The target is the bacterial diversity-generating retroelement protein Avd.

Target sequence: MSNKEIKIIPVLYDLILWYSPKISQYPKKFKYTIGDRITNSMLEILETVIEAKYSSDQKSDFLRKANLHLEKLRFLVRLSKDLQCISIKSFEYAANKINEIGRMIGGWEKYSRQKENGQKI

Starting nanobody, numbered sequentially along the chain: DVQLVESGGGVVQPGGSLRLSCVASGYTISKYLMGWYRQAPGKEREKVAHILPNGIISYADSAKGRFTISRDESKNTVYLQMNSLRPEDTAAYYCRAIDVEEEAFYWGQGTLVTVSS

The predicted pose of the binder on its target:
Amino acid sequence: MSNKEIKIIPVLYDLILWYSPKISQYPKKFKYTIGDRITNSMLEILETVIEAKYSSDQKSDFLRKANLHLEKLRFLVRLSKDLQCISIKSFEYAANKINEIGRMIGGWEKYSRQKENGQKI
Amino acid sequence: DVQLVESGGGVVQPGGSLRLSCVASGYTISKYLMGWYRQAPGKEREKVAHILPNGIISYADSAKGRFTISRDESKNTVYLQMNSLRPEDTAAYYCRAIDVEEEAFYWGQGTLVTVSS
Repeated sequence: MSNKEIKIIPVLYDLILWYSPKISQYPKKFKYTIGDRITNSMLEILETVIEAKYSSDQKSDFLRKANLHLEKLRFLVRLSKDLQCISIKSFEYAANKINEIGRMIGGWEKYSRQKENGQKI
Repeated sequence: DVQLVESGGGVVQPGGSLRLSCVASGYTISKYLMGWYRQAPGKEREKVAHILPNGIISYADSAKGRFTISRDESKNTVYLQMNSLRPEDTAAYYCRAIDVEEEAFYWGQGTLVTVSS
């Protein structure tokens, strides 16, 4: 098992805890729309990655689903910056963490798909 | 082992209210990401509400303005106050704890809510 799988969940959870106070400071017109969608997207990724951990033969499917939610999160975080809901520094930090998580999901998905097809890297 | 036991479900008329409880044993609920989910017959399980360890709360669109999640650490209990209930809220309601440290889920057995005239 790759040590990279272990890192996804702690990094994502730290991002959730870091980002949540930012959302509480969004303007009201964005807090309960864009803000809530960001929170829900992060939770979807977390839940889906945990499900992938415990799947014996569908890890790559769960990880592709997690990656779709990550792309939605990436868009919503950029939109938050464009609407001035978060600072440029906060956007850069979040974007860097999203990229880090994306690389880990992508690597794990590729490894899992090959294992499920009877090949080992 | 962590065990979650839901209670408070029942049959209620549209517009009514119910308060669901989820009592945890084996561990302190403030450590977990706690959530309520529901599954109507023939449908996928869906999120209703979450409360993070730091107290931040999130609701699904279907729950906003009508449902309130809260927790009472002294009773190791998470609540879902459901107001203005509608027939489409009819479902089995489940409590879930996400243990980030162990990278695991713990599910309750569920409590049935039926909203009918």

All structures and outcomes here are computed, so experiments might show something different.

The first candidate carries Leu33Arg in CDR1, replacing a leucine that rests against target Leu43. It ranks far lower than the starting design, which remains the current lead. The arginine variant cannot be placed with confidence, though burying a charge beside a hydrophobic residue is a plausible cost.

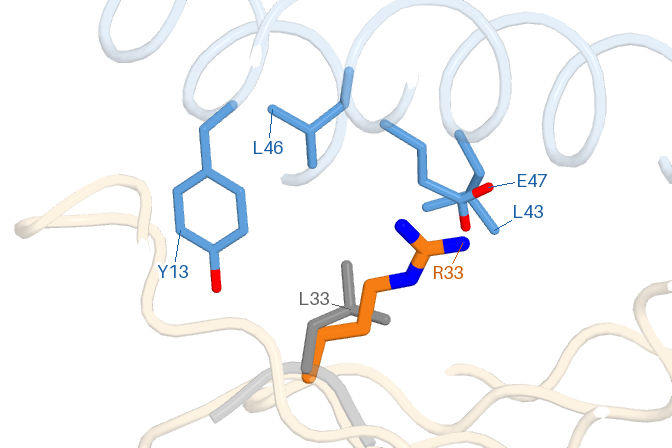
Leu33Arg is overlaid on the earlier pose, with the old side chain gray, the new one orange, and target Tyr13, Leu43, Leu46 and Glu47 blue. Dashes in these pictures mark polar contacts in a single prediction; the description keeps to bonds found in a majority of the models.

Ile56Phe changes a CDR2 residue that touches target Ser20. Predicted affinity increases, and this candidate becomes the current lead. The phenylalanine keeps that contact and reaches target Ile23 and Thr39, suggesting that the ring covers more of the helical surface.

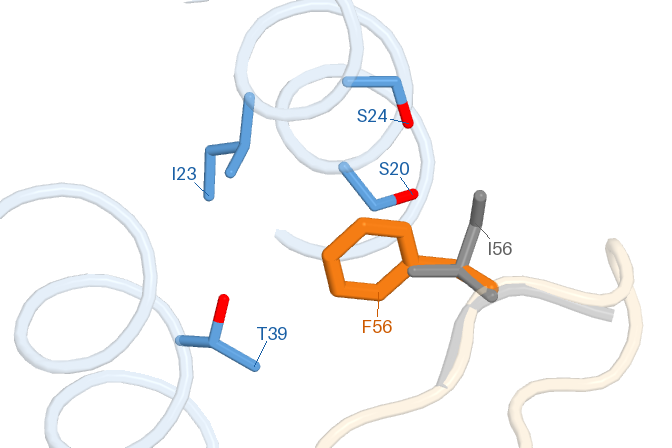
Ile56Phe is shown with target Ser20, Ile23, Ser24 and Thr39.

The next candidate combines Pro53Thr and Ser58Ala in CDR2 with Glu102Lys and Phe105Leu in CDR3. Binder Pro53 lies against target Tyr13, while Ser58 touches target Thr39 and hydrogen-bonds to Asn40. Binder Glu102 grazes target Lys53 and Tyr54, and Phe105 covers target Glu47, Ile50 and Glu51. The combination is predicted to bind better, and all four swaps are kept. The threonine hydrogen-bonds to Tyr13 and the lysine makes a backbone hydrogen bond with Tyr54. The alanine retains only Thr39, while the leucine preserves the ring's contacts. The new bonds may outweigh those lost, including one from binder His50 to target Glu47, but no single swap can be credited.

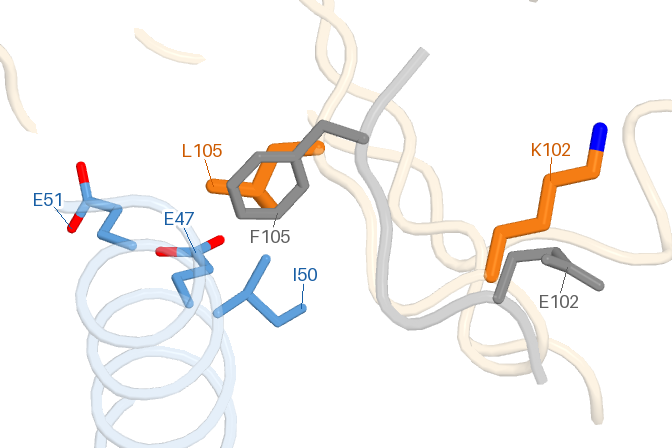
Phe105Leu and Glu102Lys appear with target Glu47, Ile50 and Glu51.

Thr53Val and Tyr59Gly alter two CDR2 residues, the first hydrogen-bonded to target Tyr13 and the second, through its backbone, to target Asn40. The modelled interaction gets much weaker. Valine touches Tyr13 without bonding, and glycine only brushes target Asp36. Losing both bonds, along with one from binder Asn54 to target Ser20, probably contributes, and glycine may also loosen the backbone.

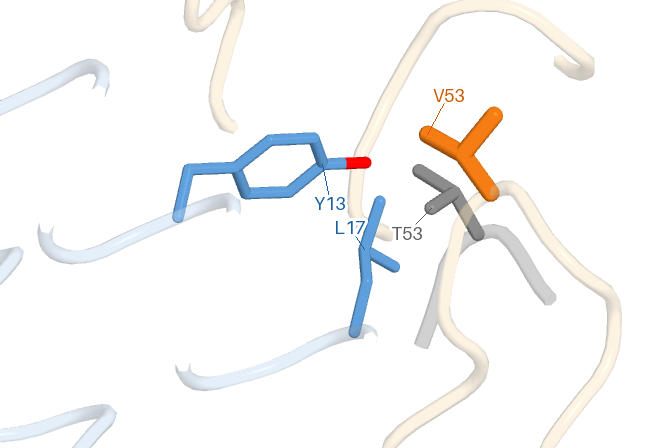
Thr53Val is shown beside target Tyr13 and Leu17.

Thr28Pro changes a CDR1 residue with no lasting target contact, and Ile57Thr a CDR2 residue that skims target Asp36. The pair is favored by the calculation and joins the current lead. Neither new side chain adds a contact, but binder Ala58 now touches Asp36 and the backbone of binder Tyr59 hydrogen-bonds to it. The benefit may be indirect, through loop shape.

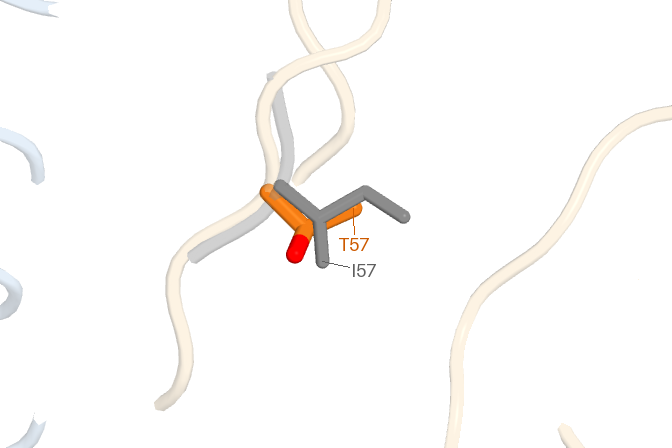
Ile57Thr is shown with no target residue near enough to draw.

Ala58Tyr comes with Glu103Ala in CDR3. The original alanine sits against target Asp36 and Thr39, while the glutamate touches target Ile9, forms a salt bridge with Lys53 and has a backbone hydrogen bond to Tyr54. Predicted affinity decreases. The tyrosine adds contact with target Asn40, and binder Ala103 keeps the backbone bond but merely touches Lys53. Either the missing charge pair or crowding at position 58 could be responsible.

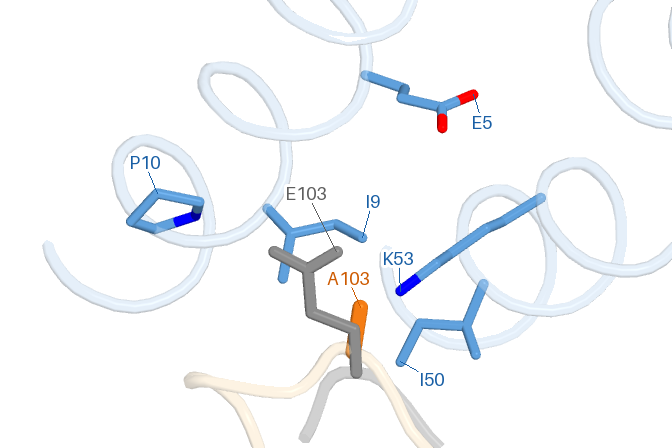
Glu103Ala appears with target Glu5, Ile9, Pro10, Ile50 and Lys53.

Phe56Leu replaces a ring that, in the current lead, lies across target Ser20, Pro21 and Ser24. The ranking is essentially unchanged, and phenylalanine stays. Leucine holds Ser20 and Pro21, so neither aromaticity nor the Ser24 contact appears essential.

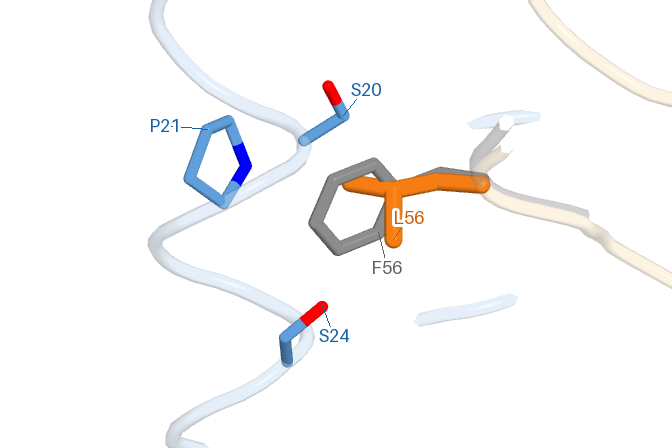
Phe56Leu is shown against target Ser20, Pro21 and Ser24.

Arg96Phe swaps the CDR3 arginine that forms a salt bridge with target Glu47. This candidate is predicted to bind far worse. The phenylalanine makes only glancing contact with target Leu43 and Glu47, probably depriving the carboxylate of a positive partner while offering little packing in return.

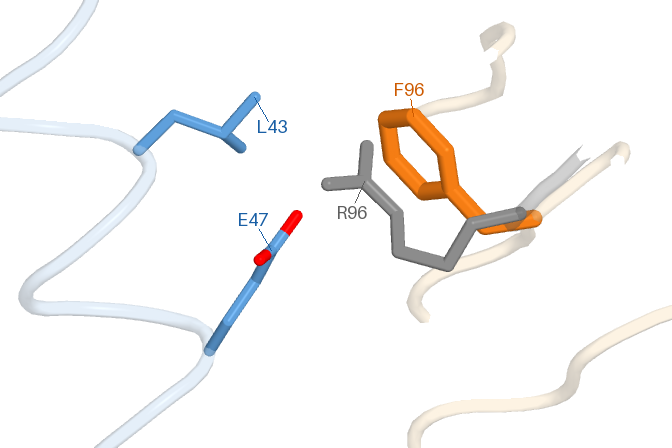
Arg96Phe appears beside target Leu43 and Glu47.

Another candidate joins Ile29Val in CDR1 with Ala58Tyr, Glu103Ser and Leu105Met. Binder Ile29 has no persistent contact, and Ala58 meets target Asp36 and Thr39. Binder Glu103 engages target Ile9, Lys53 and Tyr54, and Leu105 spans target Glu47, Ile50 and Glu51. The set ranks lower than the current lead. Valine stays off the target, tyrosine extends to target Asn40 and Leu43, serine gives up the salt bridge, and methionine keeps only Ile50. Bulk at 58 again accompanies lost charge at 103, so their effects cannot be separated.

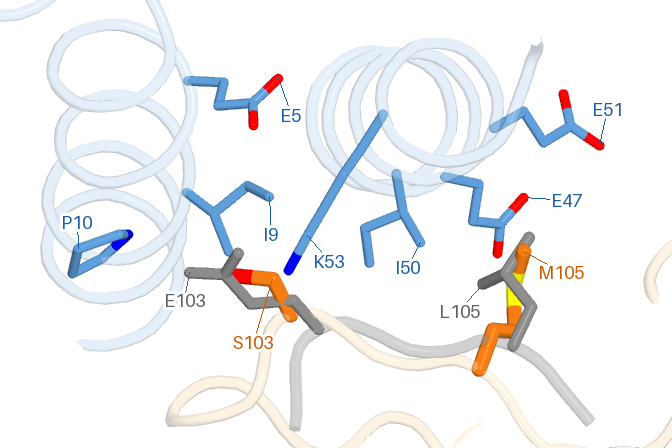
Glu103Ser and Leu105Met are shown with target Glu5, Ile9, Pro10, Glu47, Ile50, Glu51 and Lys53.

Phe56Met, Arg96Gly, Glu103Asp and Leu105Tyr are tried together. The old residues respectively cover the target's Ser20 patch, pair with its Glu47, pair with its Lys53 and pack around its Ile50. The calculation strongly disfavors this candidate. Methionine retains target Ser20 and Pro21, and aspartate preserves the Lys53 salt bridge, but glycine loses contact and tyrosine touches only Ile50. Removal of the arginine is a likely cause, given Arg96Phe, although the other swaps may contribute.

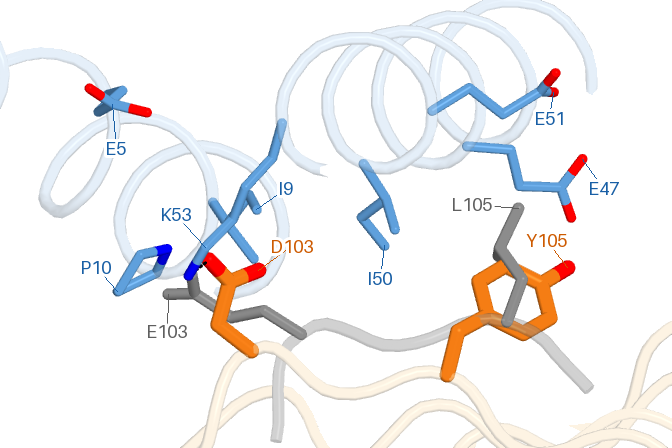
Glu103Asp and Leu105Tyr appear with target Glu5, Ile9, Pro10, Glu47, Ile50, Glu51 and Lys53.

Asn54Arg replaces a CDR2 asparagine that leans on target Leu17 and hydrogen-bonds to Ser20. The modelled interaction gets weaker. Arginine finds no stable partner, which suggests that the site suits a short polar side chain.

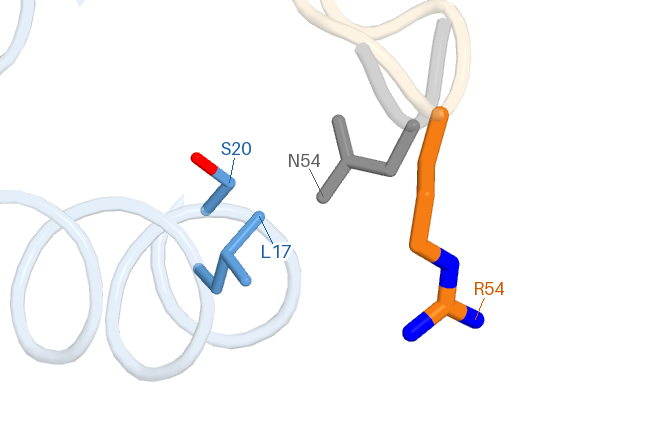
Asn54Arg is shown near target Leu17 and Ser20.

Phe56Ile and Ala58Ser restore two starting residues, replacing the ring on target Ser20, Pro21 and Ser24 and the methyl group on target Asp36 and Thr39. Predicted affinity decreases sharply. Isoleucine loses Ser24, while serine and the neighboring binder Tyr59 backbone both lose Asp36. Since leucine gives up Ser24 without penalty, isoleucine's branching near the backbone or serine's added hydroxyl is a likelier explanation.

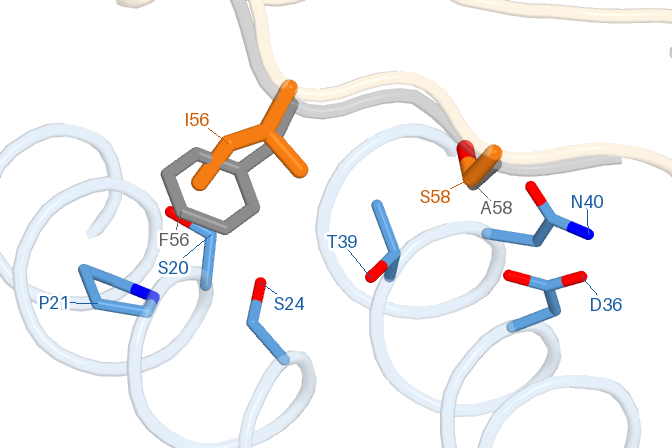
Phe56Ile and Ala58Ser appear with target Ser20, Pro21, Ser24, Asp36, Thr39 and Asn40.

Val100Pro alters a CDR3 residue resting on target Tyr13. The candidate ranks about level with the current lead and is not adopted. Proline keeps the same contact, so either compact nonpolar residue seems adequate.

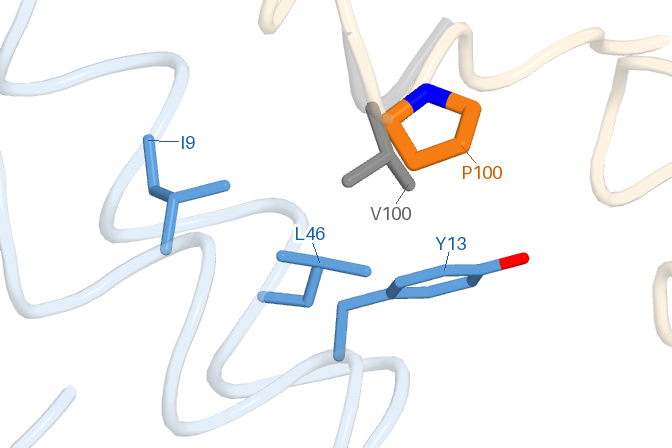
Val100Pro is shown with target Ile9, Tyr13 and Leu46.

Thr53Arg and Phe56Met change the hydrogen-bond partner of target Tyr13 and the ring over target Ser20, Pro21 and Ser24. The pair is predicted to bind much worse. Arginine still bonds to Tyr13, and methionine touches target Ser20 and Ile23. Elsewhere, binder Lys47 loses target Leu43 and binder Leu52 loses target Thr39, so the long, flexible replacements may disturb the surrounding fit.

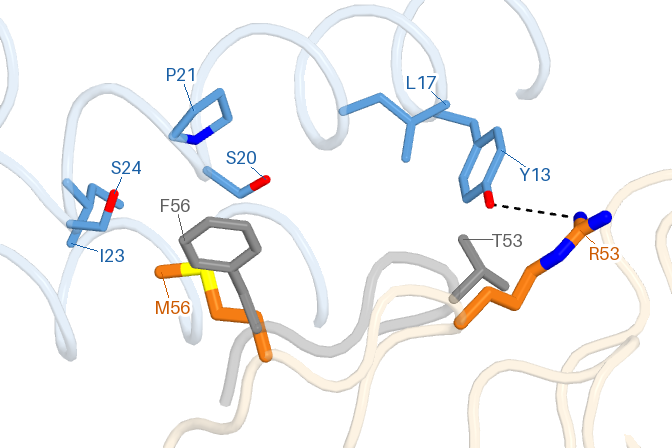
Phe56Met and Thr53Arg appear with target Tyr13, Leu17, Ser20, Pro21, Ile23 and Ser24.

Leu52Trp enlarges a CDR2 residue lying among target Ile16, Thr39 and Leu43. This candidate ranks far lower. Tryptophan touches the same residues, but binder Leu33 shifts from target Tyr13 to Leu43, and binder Ala58 and Tyr59 lose target Asp36. The indole is probably too large to fit without displacing its neighbors.

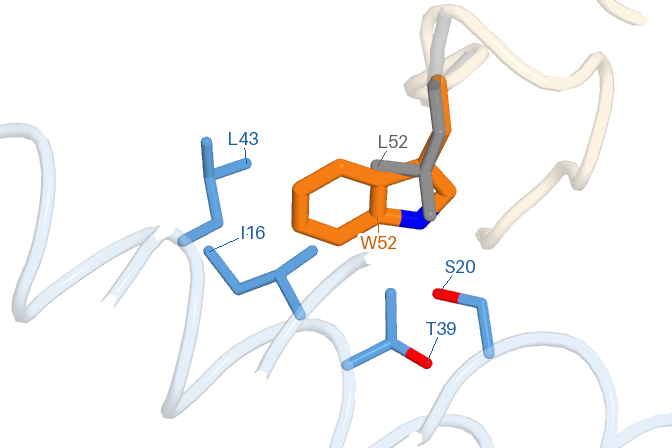
Leu52Trp is shown among target Ile16, Ser20, Thr39 and Leu43.

Tyr59Lys changes the CDR2 residue whose backbone hydrogen-bonds to target Asp36 and Asn40. Predicted affinity is about the same, and tyrosine is retained. Lysine keeps only the Asn40 bond, which the earlier glycine variant lacks, suggesting that this backbone contact matters more than the aromatic ring.

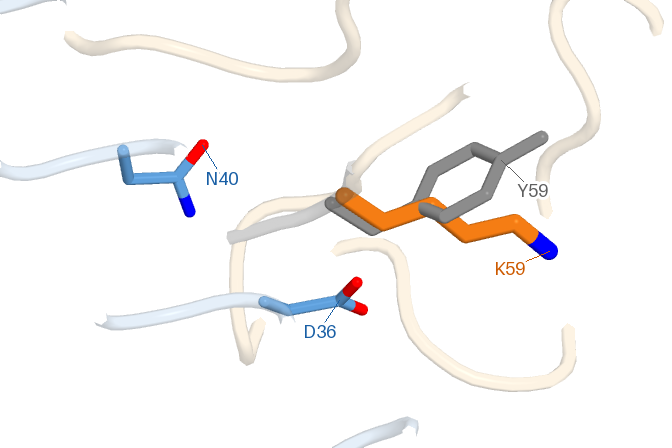
Tyr59Lys appears beside target Asp36 and Asn40.

The best design overall carries Thr28Pro, Pro53Thr, Ile56Phe, Ile57Thr, Ser58Ala, Glu102Lys and Phe105Leu. It ranks far higher than the start, and its interface is predicted with confidence.

Final sequence: DVQLVESGGGVVQPGGSLRLSCVASGYPISKYLMGWYRQAPGKEREKVAHILTNGFTAYADSAKGRFTISRDESKNTVYLQMNSLRPEDTAAYYCRAIDVEKEALYWGQGTLVTVSS

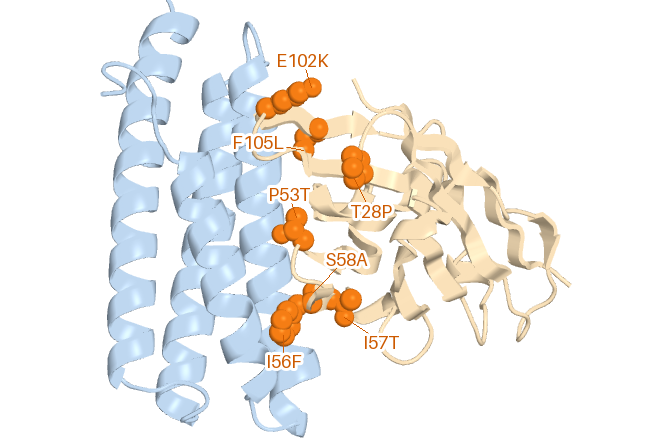
The final complex shows the target in pale blue, the binder in pale orange and the side chains changed from the start as orange spheres.

Against Avd, the predictions favor a closely fitted CDR2 supported by complementary charges. In CDR2, they favor a medium-sized hydrophobic residue at 52, short hydrogen-bonding residues at 53 and 54 facing target Tyr13 and Ser20, and phenylalanine or leucine at 56. Alanine at 58 and a backbone at 59 that reaches target Asn40 also appear useful, though the preferences at 53 and 58 rest on combined swaps.

In the modelled complex, binder Arg96 and framework Lys47 pair with target Glu47, and Lys47 also pairs with target Glu44. An acidic residue at binder position 103 probably helps by pairing with target Lys53, while compact nonpolar residues suit binder positions 100 and 105. The calculation disfavors removing Arg96, placing arginine at 33 or 54, and putting tryptophan at 52. With less certainty about the individual swaps, it also disfavors valine or arginine at 53, tyrosine at 58 and glycine at 59.